Substitutions in a nanobody designed against FilI

The target is the methanogenesis regulatory histidine kinase FilI of Methanothrix harundinacea, possibly one domain of it: RDRLLSASAAASYSLLVNYDIDQIIIDVLQLLGEAVEADRAYIFENQTVDGEVLMSQRYEWTKGEVEPQINNPVLQSLPYHPDSSTFYEIISRGRPYVGLVKDLPESERAYLAPQGIVSILIVPIFVEDRLWGFIGFDDCHRERFWSNGEISVLQVAAGSIGGAFIR

The starting nanobody, numbered sequentially along the chain, is: DVQLVESGGGLVQPGGSLRLSCAASGFTFSRYAVGWFRQAPGKEREFIGAISTSGGSTYYAVSEKGRFTISRDNSKNTLYLQMNSLRPEDTAVYYCAASYYWTDYYDYDYWGQGTLVTVSS

Predicted starting complex, target first:
Amino acid sequence: RDRLLSASAAASYSLLVNYDIDQIIIDVLQLLGEAVEADRAYIFENQTVDGEVLMSQRYEWTKGEVEPQINNPVLQSLPYHPDSSTFYEIISRGRPYVGLVKDLPESERAYLAPQGIVSILIVPIFVEDRLWGFIGFDDCHRERFWSNGEISVLQVAAGSIGGAFIR
Amino acid sequence: DVQLVESGGGLVQPGGSLRLSCAASGFTFSRYAVGWFRQAPGKEREFIGAISTSGGSTYYAVSEKGRFTISRDNSKNTLYLQMNSLRPEDTAVYYCAASYYWTDYYDYDYWGQGTLVTVSS
């Protein structure tokens, strides 16, 4: 879509100028979230503790009165549970994770449904060929289908975000 | 051995209707989201629509403009595409596909061989 392509281009440029990375990331999340008409956009960062990969939410943008999750302690140092969930397997291979929360495995629904999420799109972020984390988009109102065009543009945007973290 | 086998293709006149079927075997069909794609001669493969694992939600590409209906019967391991008001530009090979998760609907895990639909007077 022309609006999403424009938003992605603006996001990439903003990430290159390197002023305040934290504020730039929040501005990028707003720009992309509005362009795809999401209710939340967020970034999780991975950390490895005793050989286990954990994810923690670091940034969030919310639309209007949608309840923020940035201060939700359940979303800090959260394990991927690879023995009961394929989420890590999918995104570590560079594939987007897309779905209706009601159709996802129980282990994944346990984290997503309490946040009021109906539809979710996750795009992995790689830094130097390592899964650094991911950017996510929630629709809290609709059983929404994320188009291939939207996903492809957001994959490019995720690459730009990963590039900004290298510096 | 995973198989998706499309059937029901053929020659139809403009304005006509056609129902395609996709029979699945070799995997747990009810655990997969499934969809329909088509590829016209000389063009890239085009997404038509998809239906969730339970059949409770359906999604259609804007290009079909309400002429196509996707359904599934998990008890028969079968996916359907009802096509109405067919036009010559609907001439294509139609493929069914299955995706293990809602992670990337254009990168489906299993694909059928296709069935040809020709819309011509």
């Amino acid at each position: 879509r022309d609006r999403l392509l424009s938003a992605s281009a603006a996001a990439s440029y903003s990430l290159l100028v390197n002023y305040d990375i934290d504020q730039i990331i929040i501005d990028v999340l707003q720009l992309l979230g509005e362009a795809v008409e999401a209710d939340r956009a967020y970034i999780f960062e991975n950390q490895t503790v005793d050989g286990e990969v954990l994810m923690s939410q670091r940034y969030e943008w919310t639309k209007g009165e949608v309840e923020p999750q940035i201060n939700n302690p359940v979303l800090q140092s959260l394990p991927y549970h690879p023995d009961s969930s394929t989420f890590y397997e999918i995104i570590s291979r560079g594939r987007p994770y897309v779905g209706l929360v009601k159709d996802l495995p129980e282990s994944e629904r346990a984290y997503l449904a309490p946040q009021g999420i109906v539809s979710i799109l996750i795009v992995p972020i790689f830094v130097e060929d390592r899964l650094w984390g991911f950017i996510g988009f929630d629709d809290c109102h609709r059983e929404r289908f994320w188009s291939n065009g939207e996903i492809s543009v957001l994959q490019v945007a995720a690459g730009s975000i990963g590039g900004a973290f290298i510096r | 051995d995973v198989q998706l086998v499309e059937s029901g293709g053929g020659l139809v006149q403009p304005g006509g209707s056609l129902r395609l079927s996709c029979a699945a075997s070799g995997f747990t069909f009810s655990r997969y989201a499934v969809g329909w794609f088509r590829q016209a001669p000389g063009k890239e493969r085009e997404f038509i629509g998809a239906i969730s694992t339970s059949g409770g939600s359906t999604y259609y590409a804007v290009s079909e403009k309400g002429r196509f209906t996707i359904s599934r019967d998990n008890s028969k391991n079968t996916l359907y595409l009802q096509m109405n008001s067919l036009r010559p530009e609907d001439t294509a090979v139609y493929y069914c596909a299955a995706s293990y998760y809602w992670t990337d609907y254009y990168d489906y895990d299993y694909w059928g061989q296709g069935t040809l639909v020709t819309v011509s007077s």

Every structure and binding outcome here is computed, and none is measured.

Problem. The starting binder has no reliable pose, so S57 in its CDR2 has no known partner. How does binding shift, if at all, with S57R?

Solution. Predicted binding doesn't shift and remains poor. A long, positive side chain here does not settle the pose, and the starting design remains the parent sequence, on which the next variant is built.

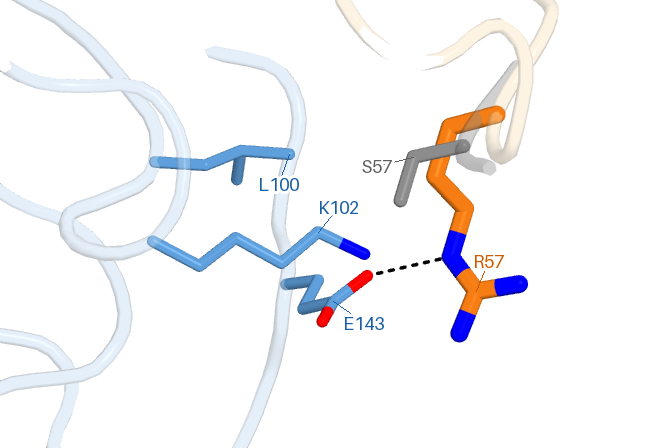
S57R near target L100, K102 and E143, with the old side chain gray, the new one orange and target residues blue. These views use one predicted model apiece and draw its polar contacts as dashes; the text follows the consensus of the predictions, so the two can differ.

Problem. Binder R31 in CDR1 and Y100 in CDR3 likewise have no assignable contacts. How would R31Y+Y100R change the interaction?

Solution. It is predicted to strengthen it greatly, and this variant becomes the parent sequence. A pose emerges in which R100 grazes target D103, while Y31 makes no lasting contact. A positive charge near that aspartate may help, but so faint a contact hardly explains the gain, and neither substitution is tested alone.

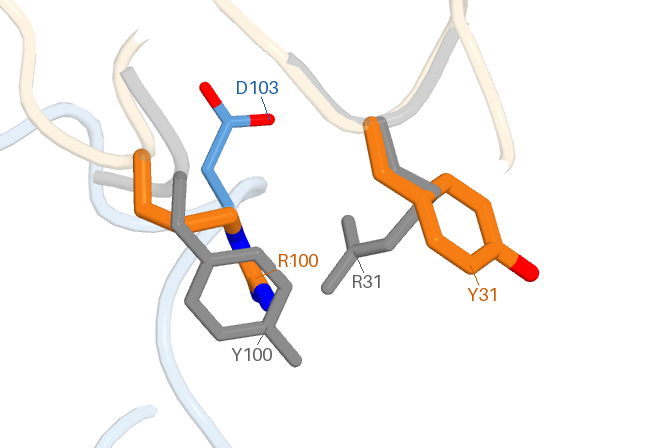
R31Y+Y100R with target D103, the old binder overlaid on the new pose.

Problem. Binder Y31 has no steady partner, while S57 rests against target E143 and hydrogen bonds to it. Does binding go down after Y31R+S57T?

Solution. No, predicted binding stays about level, and the parent sequence is kept. T57 makes the same contacts, probably because threonine retains the hydroxyl. R31 finds no partner, and the harmless reversal suggests that the earlier gain does not depend on Y31.

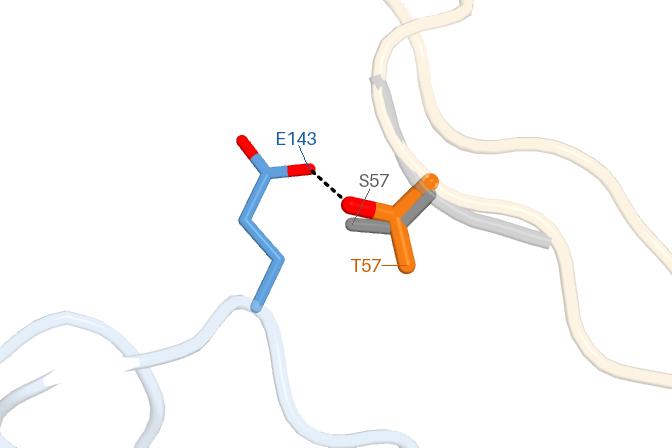
S57T beside target E143.

Problem. Neither binder Y31 nor the CDR3 residues S99 and Y108 touch the target consistently. Is binding impaired by Y31R+S99T+Y108F?

Solution. Yes, predicted binding is severely impaired, and the variant is dropped. Its pose becomes uncertain, which direct contacts do not explain. Since Y31R is tolerated in the previous variant, the added methyl at 99 or the missing hydroxyl at 108 may disturb the shape of CDR3.

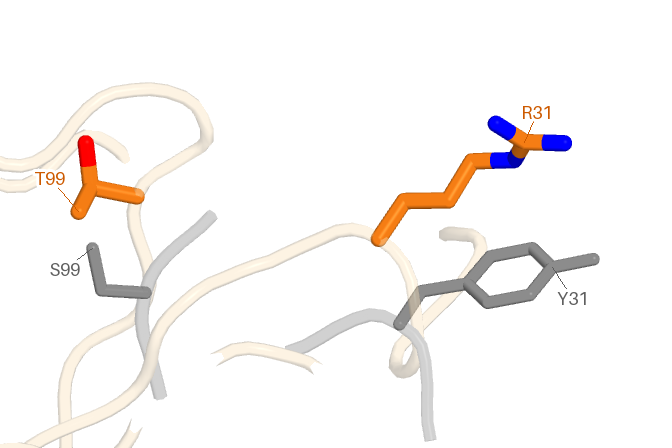
Y31R and S99T, with no target residue near enough to draw.

Problem. Return to binder S57, bonded to target E143, and the unengaged Y31. Does Y31R+S57Y strengthen the binder's hold?

Solution. No, modelled binding stays roughly where it is, and the parent sequence stands. Y57 gives up the hydrogen bond and lies against target R142, E143 and R144. Binder S54 switches its hydrogen bond from target K102 to E143, binder T53 bonds to K102 instead, and binder W102 bonds to the backbone of target R144. These gains and losses appear to cancel.

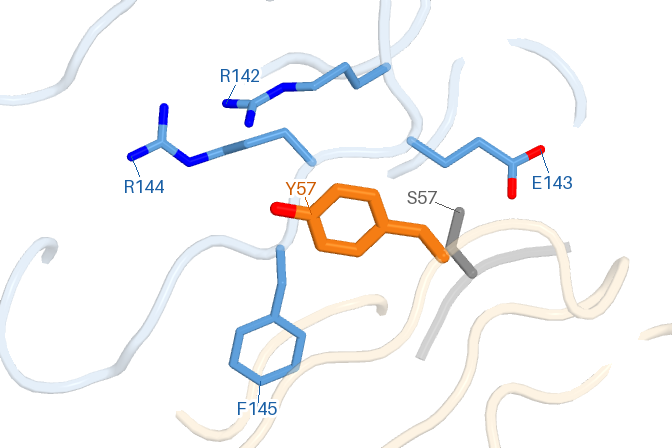
S57Y with target R142, E143, R144 and F145.

Problem. In CDR3, Y101, T103 and Y106 all lean on target V98. T103 also hydrogen bonds to the backbone of target W146, while Y106 covers target R95 and P96 and bonds to the P96 backbone. How does binding shift with Y101A+T103N+Y106N?

Solution. It shifts sharply downward in the prediction, and the variant is discarded. No dependable pose remains. Alanine and polar asparagines probably cannot cover the nonpolar valine and proline as the rings and threonine methyl do, though each substitution's share is unknown.

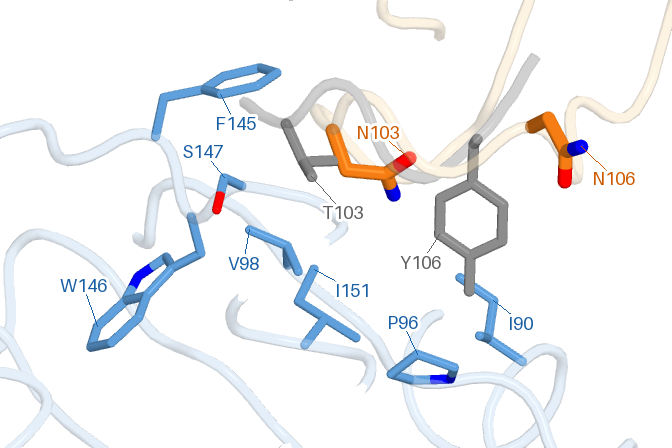
T103N and Y106N among target residues including P96, V98 and W146.

Problem. Binder Y31 and V34 in CDR1, V62 in the framework and D107 in CDR3 all lack steady target contacts. How would Y31R+V34M+V62D+D107E change the interaction?

Solution. It is expected to strengthen it slightly, and all four substitutions enter the parent sequence. None of the new residues engages the target steadily, so contacts do not explain the gain. A subtle change in how the loops are supported is one possibility.

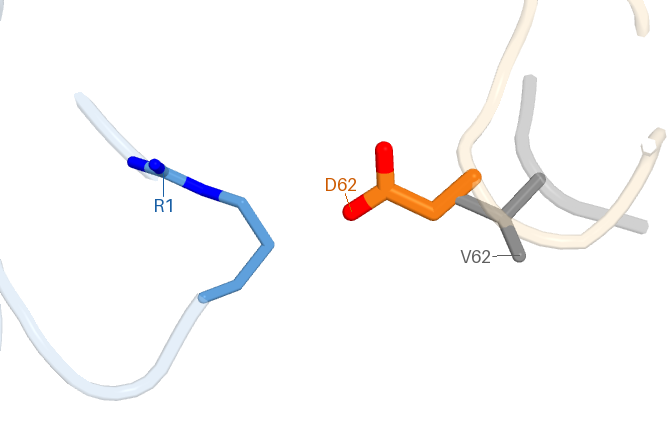
V62D with target R1.

Problem. Binder R31 and R100 now both lack a lasting partner. Does binding go down after R31K+R100K?

Solution. No, computed binding stays about level, and the parent sequence is unchanged. Neither lysine engages the target, although binder Y106 loses its contact with target V98. Exchanging one flexible positive side chain for another seems to matter little here.

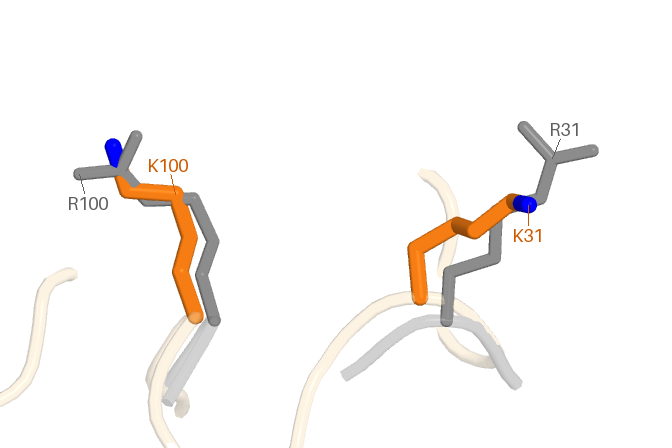
R31K+R100K, with no target residue within drawing range.

Problem. In CDR2, S54 hydrogen bonds to target K102, while binder G55 and CDR3's E107 have no regular contact. Is binding impaired by S54D+G55S+E107D?

Solution. No, it is predicted to be preserved, though the variant is not carried forward. D54 forms a salt bridge with target K102, S55 hydrogen bonds to target K102 and E143, and binder T53 also bonds to that lysine. Such polar contacts may only repay the cost of displacing water.

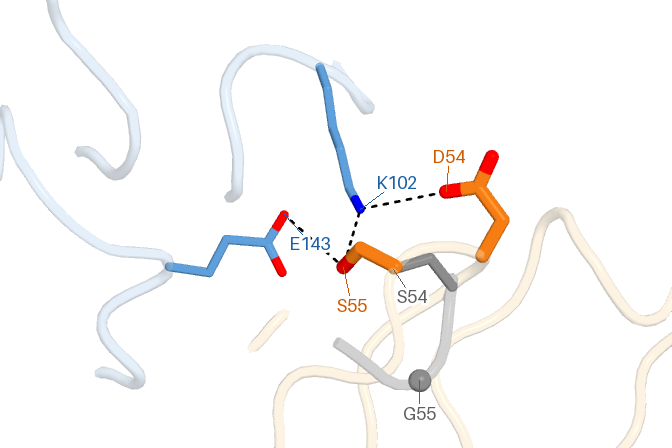
S54D and G55S beside target K102 and E143.

Problem. Binder S57 bonds to target E143. In CDR3, W102 sits against target L100 and F145 and bonds to the E143 backbone, while Y105 meets target P96, N148, I151 and Q155, hydrogen bonding to the last. Does S57K+W102H+Y105R strengthen the hold?

Solution. No, predicted binding gets far weaker, and the parent sequence stays. The binder can no longer be placed reliably. A smaller ring and two added positive charges plausibly suit these partly nonpolar surfaces poorly, but their effects cannot be separated.

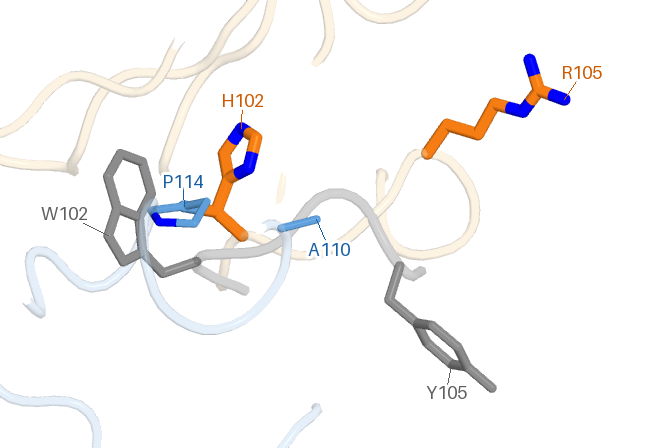
W102H and Y105R with target A110 and P114, the old binder overlaid on the new pose.

Problem. A50 in CDR2 just brushes target F145. Binder W102 covers target L100 and F145, T103 covers target V98, and Y106 covers target R95, P96 and V98, all three also bonding to target backbone. How does binding shift with A50M+W102Y+T103M+Y106W?

Solution. Modelled binding shifts far downward, and the variant is set aside without a trustworthy pose. The methionines may crowd the interface, M103 lacks threonine's hydroxyl, and Y102 offers less ring surface. Any of the four substitutions could contribute.

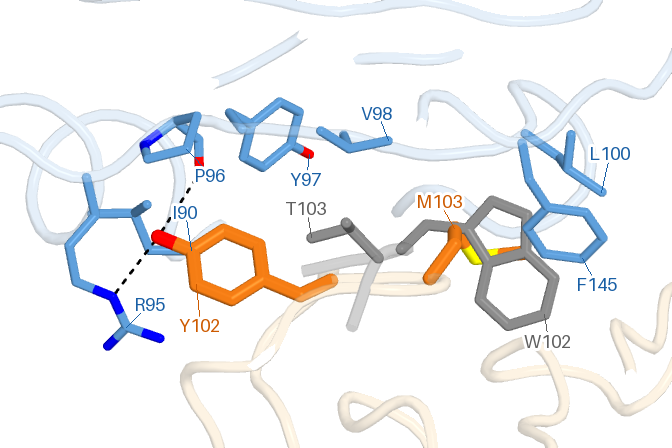
W102Y and T103M with target residues including V98, L100 and F145, the old binder overlaid on the new pose.

Problem. Binder R31, its CDR1 neighbour A33, and R100 have no steady contacts. T53 in CDR2 touches and hydrogen bonds to target D103, and Y106 lies over target R95, P96 and V98. How would R31S+A33H+T53D+R100K+Y106W change the interaction?

Solution. It is predicted to strengthen it, and this variant becomes the parent sequence. H33 now hydrogen bonds to target D103, which K100 grazes, and D53 forms a salt bridge with target K102 despite the like charge of D103 nearby. S31 has no partner. W106 keeps target R95 and P96 but loses V98 and the backbone bond. Elsewhere, binder D104 gains target S147, S54 releases target K102, and Y105 no longer rests on target Q155. Better pairing with target K102 and D103 may outweigh the losses, although no substitution is isolated.

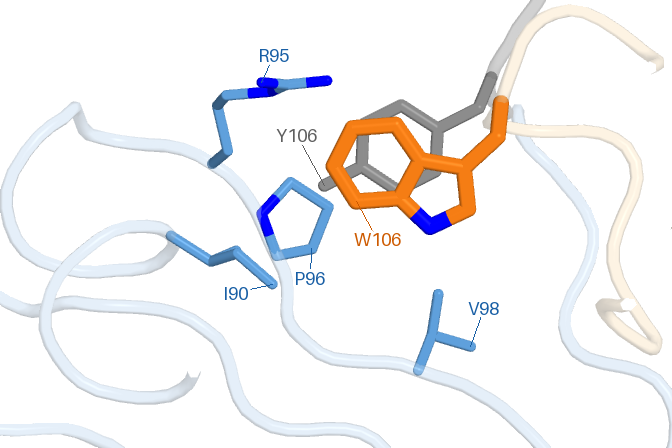
Y106W with target I90, R95, P96 and V98.

Problem. Binder Y105 contacts target P96, N148 and I151, and W106 contacts target R95 and P96. Does binding go down after Y105Q+W106V?

Solution. Yes, predicted binding drops steeply, and the variant is not kept. Q105 still reaches target P96 and I151, but V106 holds nothing steadily, and binder A50 loses target F145. Binder S52 gains a hydrogen bond to target E143, whose negative charge is now near binder D53, and binder D62 touches target R1. Losing broad aromatic cover around target P96 is the likely cost.

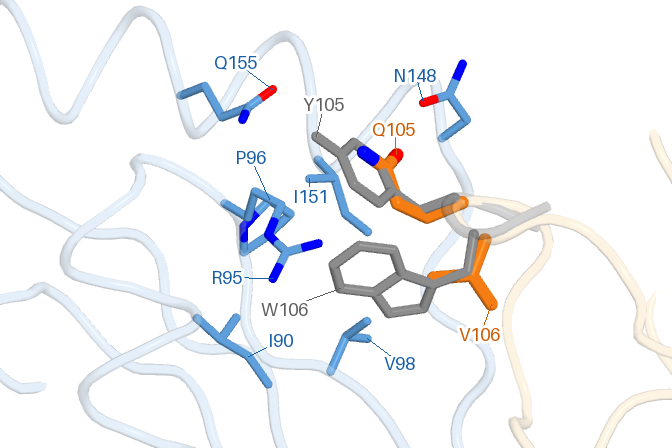
Y105Q+W106V with target residues including R95, P96, N148 and I151.

Problem. In CDR2, S57 bonds to target E143 and Y59 rests on target F145. Is binding impaired by S57K+Y59M?

Solution. Yes, computed binding is greatly impaired, and the parent sequence is retained. The pose is no longer dependable, even though lysine could in principle pair with glutamate. Removing a ring from target F145, fitting lysine at 57, or both may be responsible.

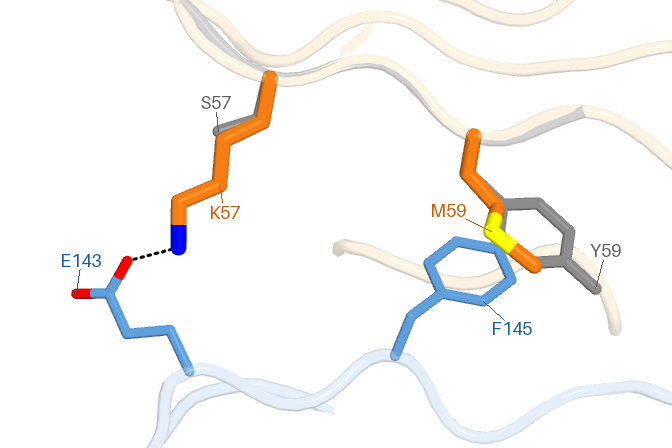
S57K+Y59M with target E143 and F145, the old binder overlaid on the new pose.

The best design overall carries R31S+A33H+V34M+T53D+V62D+Y100K+Y106W+D107E. It has a confidently modelled interface and is predicted to bind far better than the start. Its sequence is: DVQLVESGGGLVQPGGSLRLSCAASGFTFSSYHMGWFRQAPGKEREFIGAISDSGGSTYYADSEKGRFTISRDNSKNTLYLQMNSLRPEDTAVYYCAASKYWTDYWEYDYWGQGTLVTVSS

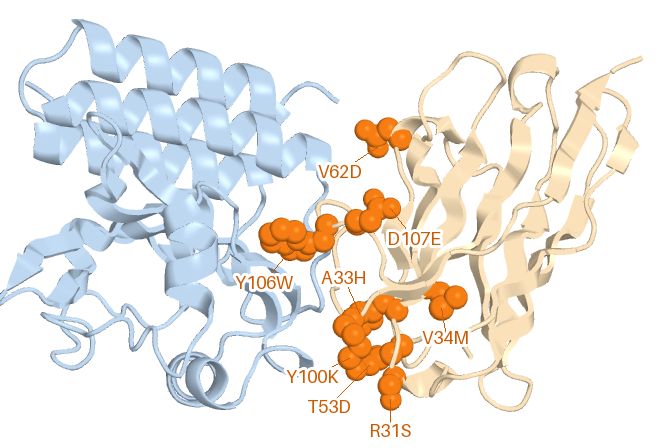
The final complex, with the target pale blue, the binder pale orange and side chains that differ from the start as orange spheres.

What, then, does this target want? The predictions favor large aromatic side chains in CDR3: W102 on target L100 and F145, Y105 on target P96, N148 and I151, and tryptophan or tyrosine at 106 over target R95 and P96. Between them, the compact T103 and D104 hydrogen bond to the target backbone at W146 and N148. Binder F47, A50 and Y59 complete a nonpolar surround for target F145.

At the polar edge, the predictions favor the combination containing H33 facing target D103 and D53 facing target K102. Binder position 57 accepts serine, threonine or tyrosine against target E143, and extra polar bonds nearby need not help. On the evidence of combined substitutions, they disfavor replacing the interface rings with smaller, polar or charged side chains, putting lysine at 57, and altering S99 and Y108 together, even though neither steadily touches the target.